Engineer: The target is a minor tail protein, or possibly one domain of it: MSTTVIRAIGELTPPPPEPVAVQIVEVHASRIELRAGDQTISVATLFSRGPSWVVDPSIPGVPPCPAFLVTNRSEAIDALTQVGHIYVAAKTGEIK

The starting binder is an antibody Fv: VH: EVQLQESGTELVKPGASVKISCKASGYTFTSYQMHWVKQRPEQGLEWIGYILTSLGIAKYNEKFKVKATLTADQSSSTAYMQLNSLTSEDSAVYFCKRERLSSDYYDYWGQGTTLTVSS VL: DIELTQSPSSLSASLGGKVTITCKASQDIHKILGWYQHKPGKGPRLLIHYTSKLQPGIPSRFRGSGSGRDYSFSISNLEGGDIATYYCLQDLESYTFGGGTKLEIK

Where does it sit?

Analyst: Across the target's strands and neighboring loops, from Val27 and His28 through Phe47, Val54 and Asp56 to Pro64 and Leu69. Numbering is sequential along each chain, and residues not marked heavy or light belong to the target. All structures and effects here are computed, and none is confirmed by experiment.

Engineer: What happens with heavy Leu52Asn/light Leu92Val?

Analyst: Predicted binding is much weaker. Heavy Leu52, in CDR-H2, rests on Val54, and light Leu92, in CDR-L3, on His28 and Arg31. The mutant has no reliable pose. Lost hydrophobic contact is a plausible cause, but either change could be responsible.

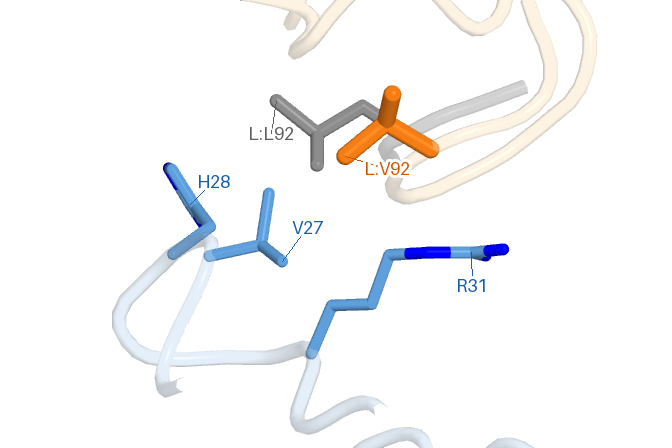
Light Leu92Val overlaid on the starting pose near Val27, His28 and Arg31, with the old side chain gray, the new orange and target residues blue. Here and below, any dashes link polar atoms that lie close in one sampled model; the description keeps to bonds found in a majority of the models.

Engineer: And heavy Ser102Arg, in CDR-H3?

Analyst: It is predicted to be tolerated, with no real gain, so the starting design remains the current lead. Serine hydrogen-bonds to Asp56 and touches Ser42 and Val43. Arginine instead bonds to the Ile41 backbone and reaches Thr40, Val43 and Pro60, apparently an even trade.

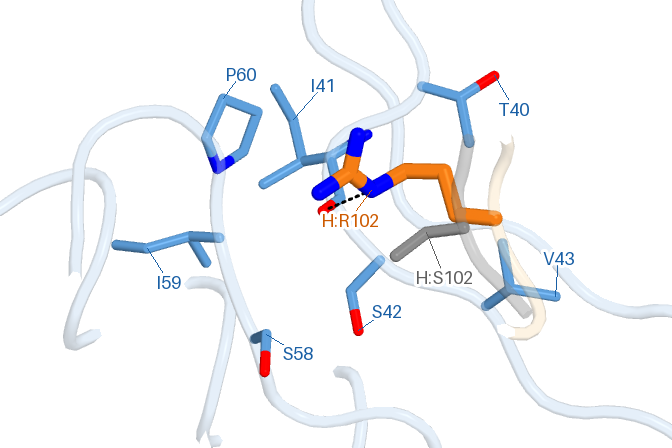
Heavy Ser102Arg beside Thr40, Ile41, Val43 and Pro60.

Engineer: What about heavy Arg100Trp, in the same loop?

Analyst: That is computed to be highly unfavorable. Arginine forms a salt bridge with Asp56 and lies against Ser58 and Pro64. Tryptophan has no charge to offer the carboxylate, which may be why no dependable pose emerges.

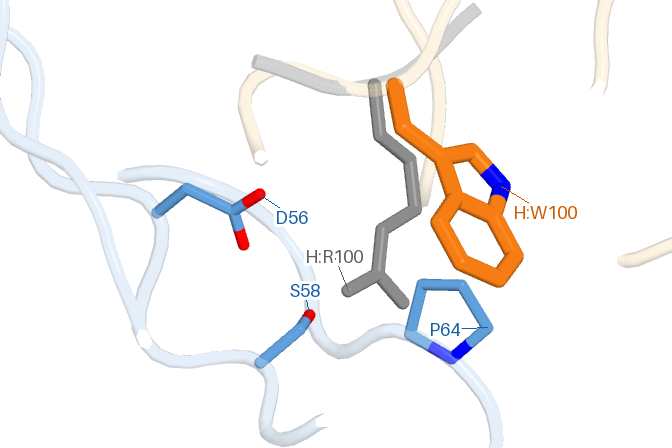
Heavy Arg100Trp with Asp56, Ser58 and Pro64.

Engineer: How does heavy Tyr50Leu/light Glu93Arg fare?

Analyst: The pair is predicted to be severely damaging, and the placement becomes uncertain. Heavy Tyr50 only grazes Phe47 and Val54, as light Glu93 does His28 and Ser30. Such faint contacts do not explain the loss.

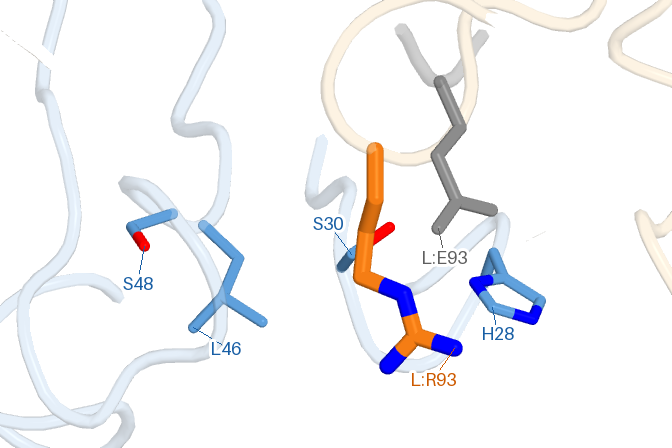
Light Glu93Arg near His28, Ser30, Leu46 and Ser48.

Engineer: Take heavy Ser103Leu/light Leu92Val.

Analyst: Predicted binding is stronger, and this becomes the current lead. Heavy position 103, previously without a steady partner, now brushes Thr40, while light Val92 keeps His28 but releases Arg31. Hydrogen bonds appear from the heavy Leu101 backbone to Arg31 and from light Gln27 to His28, though heavy Ser54 loses its bond to Ala67. Neither change can take the credit alone. Valine's presence here does cast suspicion on heavy Leu52Asn in the first mutant.

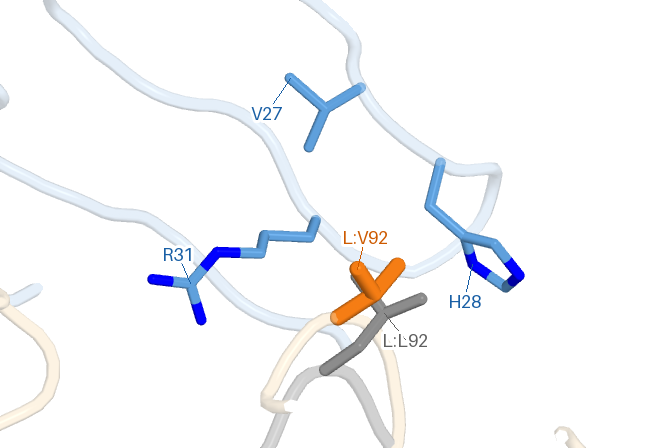
Light Leu92Val beside Val27, His28 and Arg31.

Engineer: What does light His30Leu do in CDR-L1?

Analyst: It makes predicted binding far weaker. Both side chains touch Val27, but only histidine hydrogen-bonds to its backbone. The bond from heavy Leu101 to Arg31 also disappears. Nonpolar contact alone seems insufficient here.

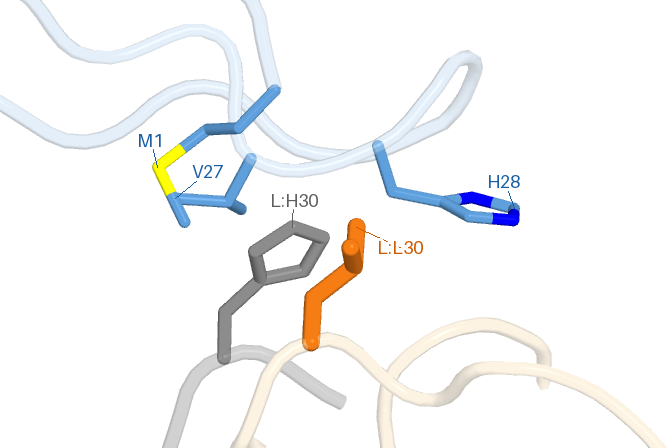
Light His30Leu with Met1, Val27 and His28.

Engineer: And light Tyr50Trp, in CDR-L2?

Analyst: It is computed to be unfavorable. Tyrosine lies against Arg35 and hydrogen-bonds to it, whereas tryptophan merely skims Glu33, Arg35, Asp38 and Thr40. The larger ring probably cannot reproduce that fit.

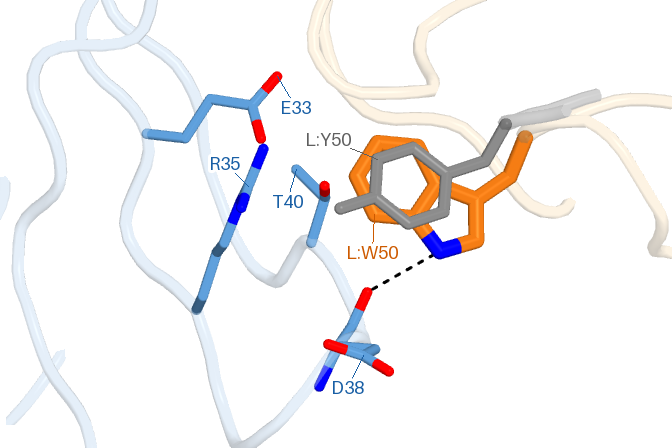
Light Tyr50Trp among Glu33, Arg35, Asp38 and Thr40.

Engineer: How about heavy Leu52Glu?

Analyst: The change is predicted to be very damaging. In the current lead, leucine nestles against Phe47 and Val54, and with glutamate no trustworthy pose remains. Burying a charge there is likely costly, and the earlier asparagine mutant also fits a need for a nonpolar residue.

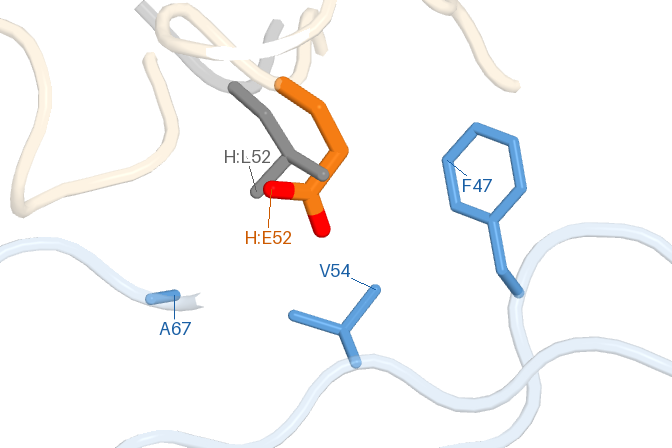
Heavy Leu52Glu overlaid on the current lead's pose near Phe47, Val54 and Ala67.

Engineer: What comes of light Ile32Glu?

Analyst: Weaker predicted binding. Isoleucine contacts Val27 and Arg31. Glutamate gains a salt bridge to Arg31 and a hydrogen bond to His28, but light His30 lets go of Val27 and light Gln27 loses its bond to His28. The new charge pair seems to cost more in neighboring contacts than it returns.

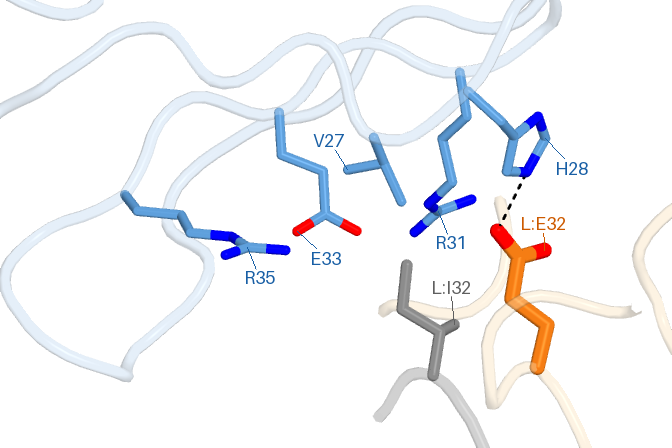
Light Ile32Glu with Val27, His28 and Arg31.

Engineer: And heavy Tyr105Glu, in CDR-H3?

Analyst: It is computed to be strongly unfavorable, leaving the pose unresolved. This tyrosine has no consistent target partner, so contacts offer no explanation. It may support the loop's shape.

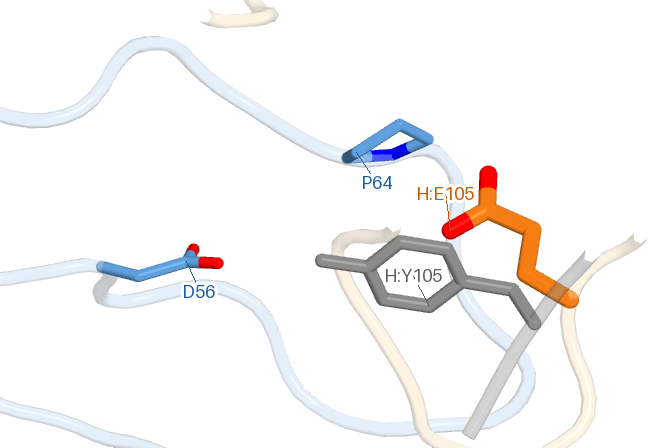
Heavy Tyr105Glu overlaid on the current lead's pose, with Asp56 and Pro64.

Engineer: What about heavy Ile57Ala, in CDR-H2?

Analyst: Predicted binding is much stronger, making this the current lead. Isoleucine touches Phe47 and Leu69, and alanine keeps only Phe47. However, heavy Tyr50 now presses against Phe47, heavy Leu52 reaches Leu69, and heavy Leu103 settles onto Thr40. Removing bulk probably lets the neighbors sit closer.

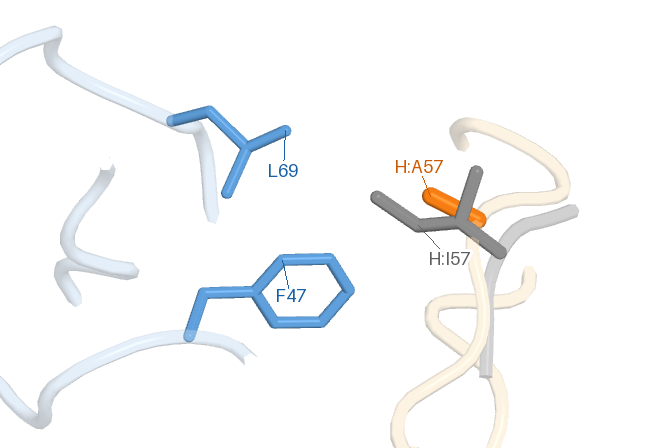
Heavy Ile57Ala beside Phe47 and Leu69.

Engineer: How does heavy Ser54Tyr/Leu55Phe compare?

Analyst: It is computed to be unfavorable. Heavy position 54 goes from grazing Pro66 and Ala67 to resting on Pro66, and heavy position 55 swaps Leu69 for Phe68. Heavy Leu101 loses its bond to Arg31. Together, the rings may nudge the binder out of place.

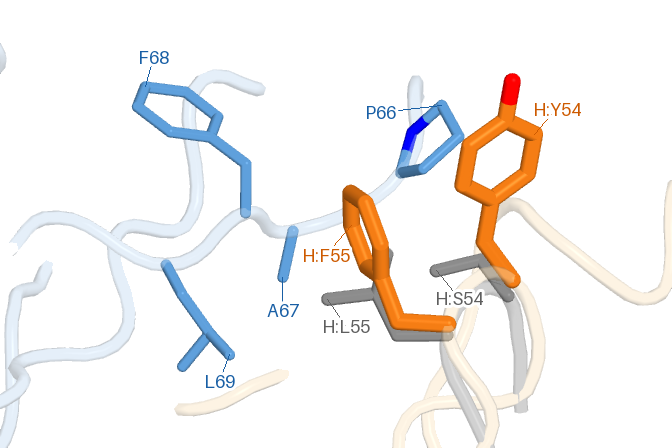
Heavy Ser54Tyr/Leu55Phe with Pro66, Ala67, Phe68 and Leu69.

Engineer: And heavy Ser31Thr/Ala57Ser?

Analyst: Predicted binding is weaker. In CDR-H1, threonine spreads across Pro64, Cys65 and Pro66 but lacks serine's hydrogen bond to the Pro64 backbone. Heavy Ser57 still meets Phe47, placing a hydroxyl by a hydrophobic ring. Either could account for the decline.

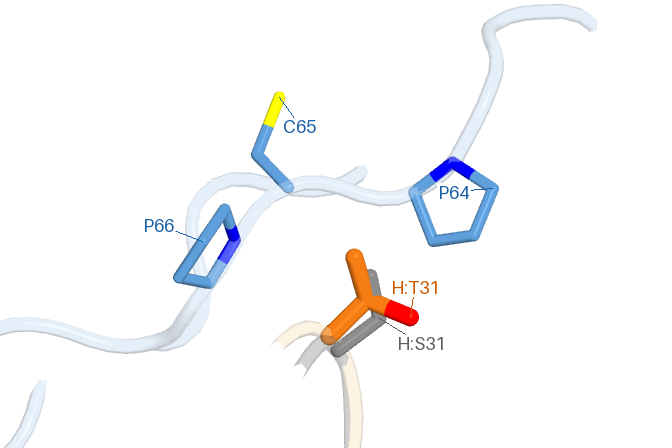
Heavy Ser31Thr with Pro64, Cys65 and Pro66.

Engineer: What happens with heavy Tyr50Phe/Arg100Phe?

Analyst: The combination is predicted to be badly damaging, with no credible pose. Heavy position 50, beside Phe47, loses only a hydroxyl, while heavy position 100 loses the charge that pairs with Asp56. The tryptophan mutant makes the latter the likelier cause.

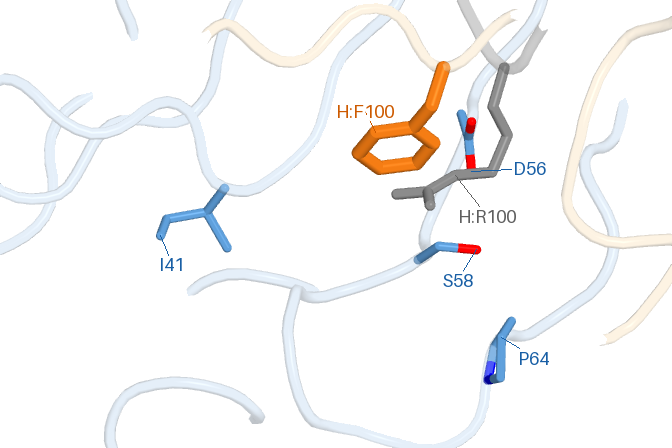
Heavy Arg100Phe with Ile41, Asp56, Ser58 and Pro64.

Engineer: And heavy Arg100Glu?

Analyst: Predicted binding is far weaker, and the binder finds no settled position. The salt bridge partner of Asp56 becomes a like charge, presumably repelling it. Every replacement here is consistent with a need for positive charge.

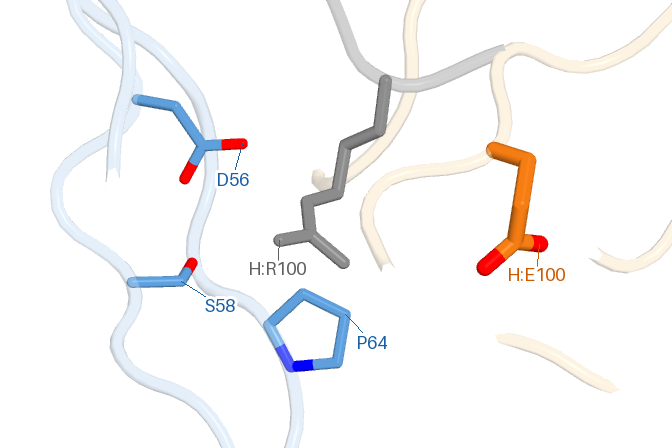
Heavy Arg100Glu overlaid on the current lead's pose near Asp56, Ser58 and Pro64.

Engineer: What of heavy Ser31Phe/Ala58Leu?

Analyst: It is computed to be very unfavorable. Phenylalanine covers Pro64 through Pro66 without the backbone hydrogen bond, and leucine gives up alanine's faint contact with Phe47 and Ser48. The binder shifts, taking heavy Tyr50 and heavy Leu52 off Phe47. Added bulk at either position could be the cause.

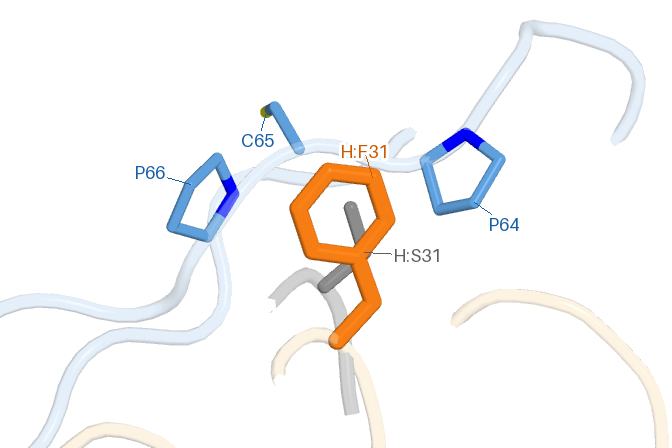
Heavy Ser31Phe with Pro64, Cys65 and Pro66.

Engineer: How does heavy Lys59Tyr do in CDR-H2?

Analyst: It is predicted to be advantageous and becomes the current lead. Lysine hydrogen-bonds to the Leu46 backbone and touches Phe47 and Ser48. Tyrosine gives up that bond but extends along Phe47, Ser48 and Arg49. Light Asp1 gains a salt bridge to Arg49, and heavy Lys65 no longer sits close to that like charge. A neutral ring seems to suit this positive loop better.

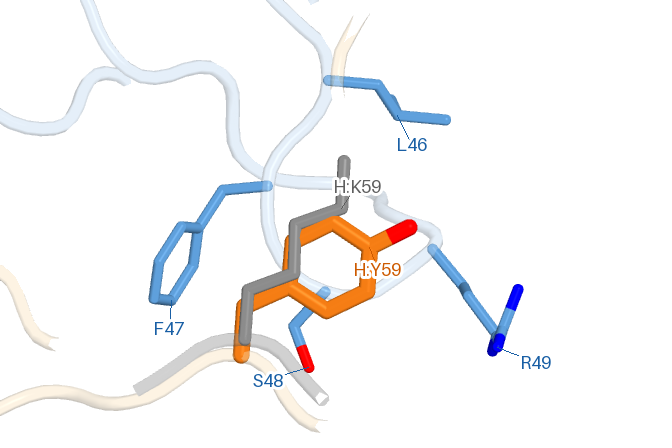
Heavy Lys59Tyr along Leu46, Phe47, Ser48 and Arg49.

Engineer: And heavy Leu55Val/Leu101Trp?

Analyst: Predicted binding is weaker. Valine keeps only a glancing hold on Leu69. Tryptophan retains leucine's contacts with Val43, Val54 and Asp56, adds Ala67 and hydrogen-bonds to Thr45, but the backbone bond from this position to Arg31 is gone. A broader footprint need not mean a better fit, though the two effects cannot be separated.

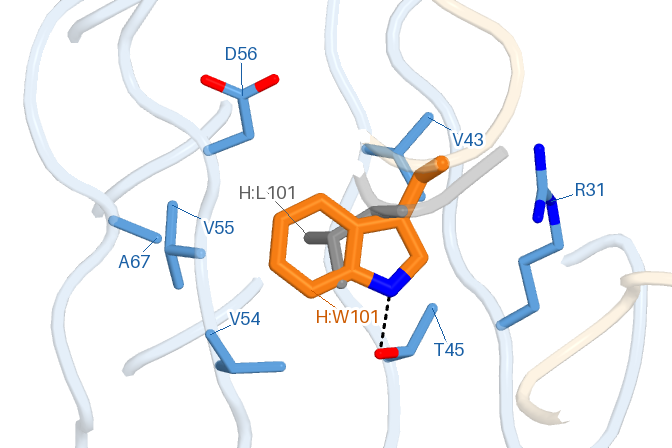
Heavy Leu101Trp among Arg31, Val43, Thr45, Val54, Asp56 and Ala67.

Engineer: Which design comes out best overall?

Analyst: The one carrying heavy Ile57Ala/Lys59Tyr/Ser103Leu and light Leu92Val. Its interface is confidently modelled, and predicted binding is much stronger than at the start. Its sequence is: VH: EVQLQESGTELVKPGASVKISCKASGYTFTSYQMHWVKQRPEQGLEWIGYILTSLGAAYYNEKFKVKATLTADQSSSTAYMQLNSLTSEDSAVYFCKRERLSLDYYDYWGQGTTLTVSS VL: DIELTQSPSSLSASLGGKVTITCKASQDIHKILGWYQHKPGKGPRLLIHYTSKLQPGIPSRFRGSGSGRDYSFSISNLEGGDIATYYCLQDVESYTFGGGTKLEIK

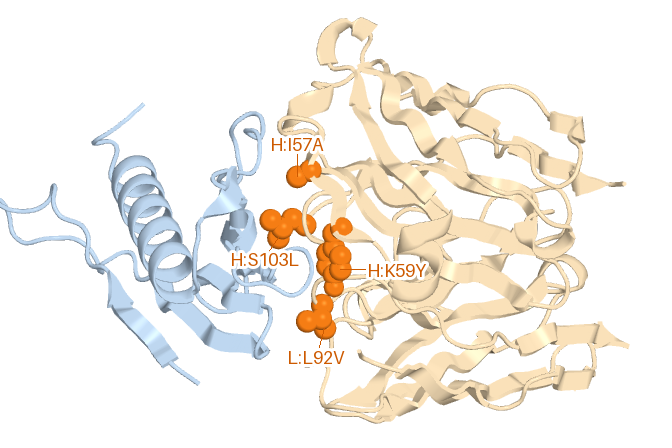
The final complex, with the target pale blue, the binder pale orange and the changed side chains as orange spheres.

Engineer: So what does this target want from a binder?

Analyst: The predictions favor arginine at heavy 100 facing Asp56, and nonpolar cover for Val43, Phe47, Val54 and Leu69, supplied by leucines at heavy 52, 55 and 101. Around Phe47, they favor a small alanine at heavy 57 and tyrosine at heavy 59, reaching Arg49. Heavy Leu103 and light Val92 are supported as a pair.

They also favor keeping the hydrogen bonds from light His30 to the Val27 backbone, light Tyr50 to Arg35 and, less certainly, heavy Ser31 to the Pro64 backbone. They argue against glutamate at heavy 52, 100 or 105 or light 32, and against extra bulk or new salt bridges that come at the expense of neighboring contacts.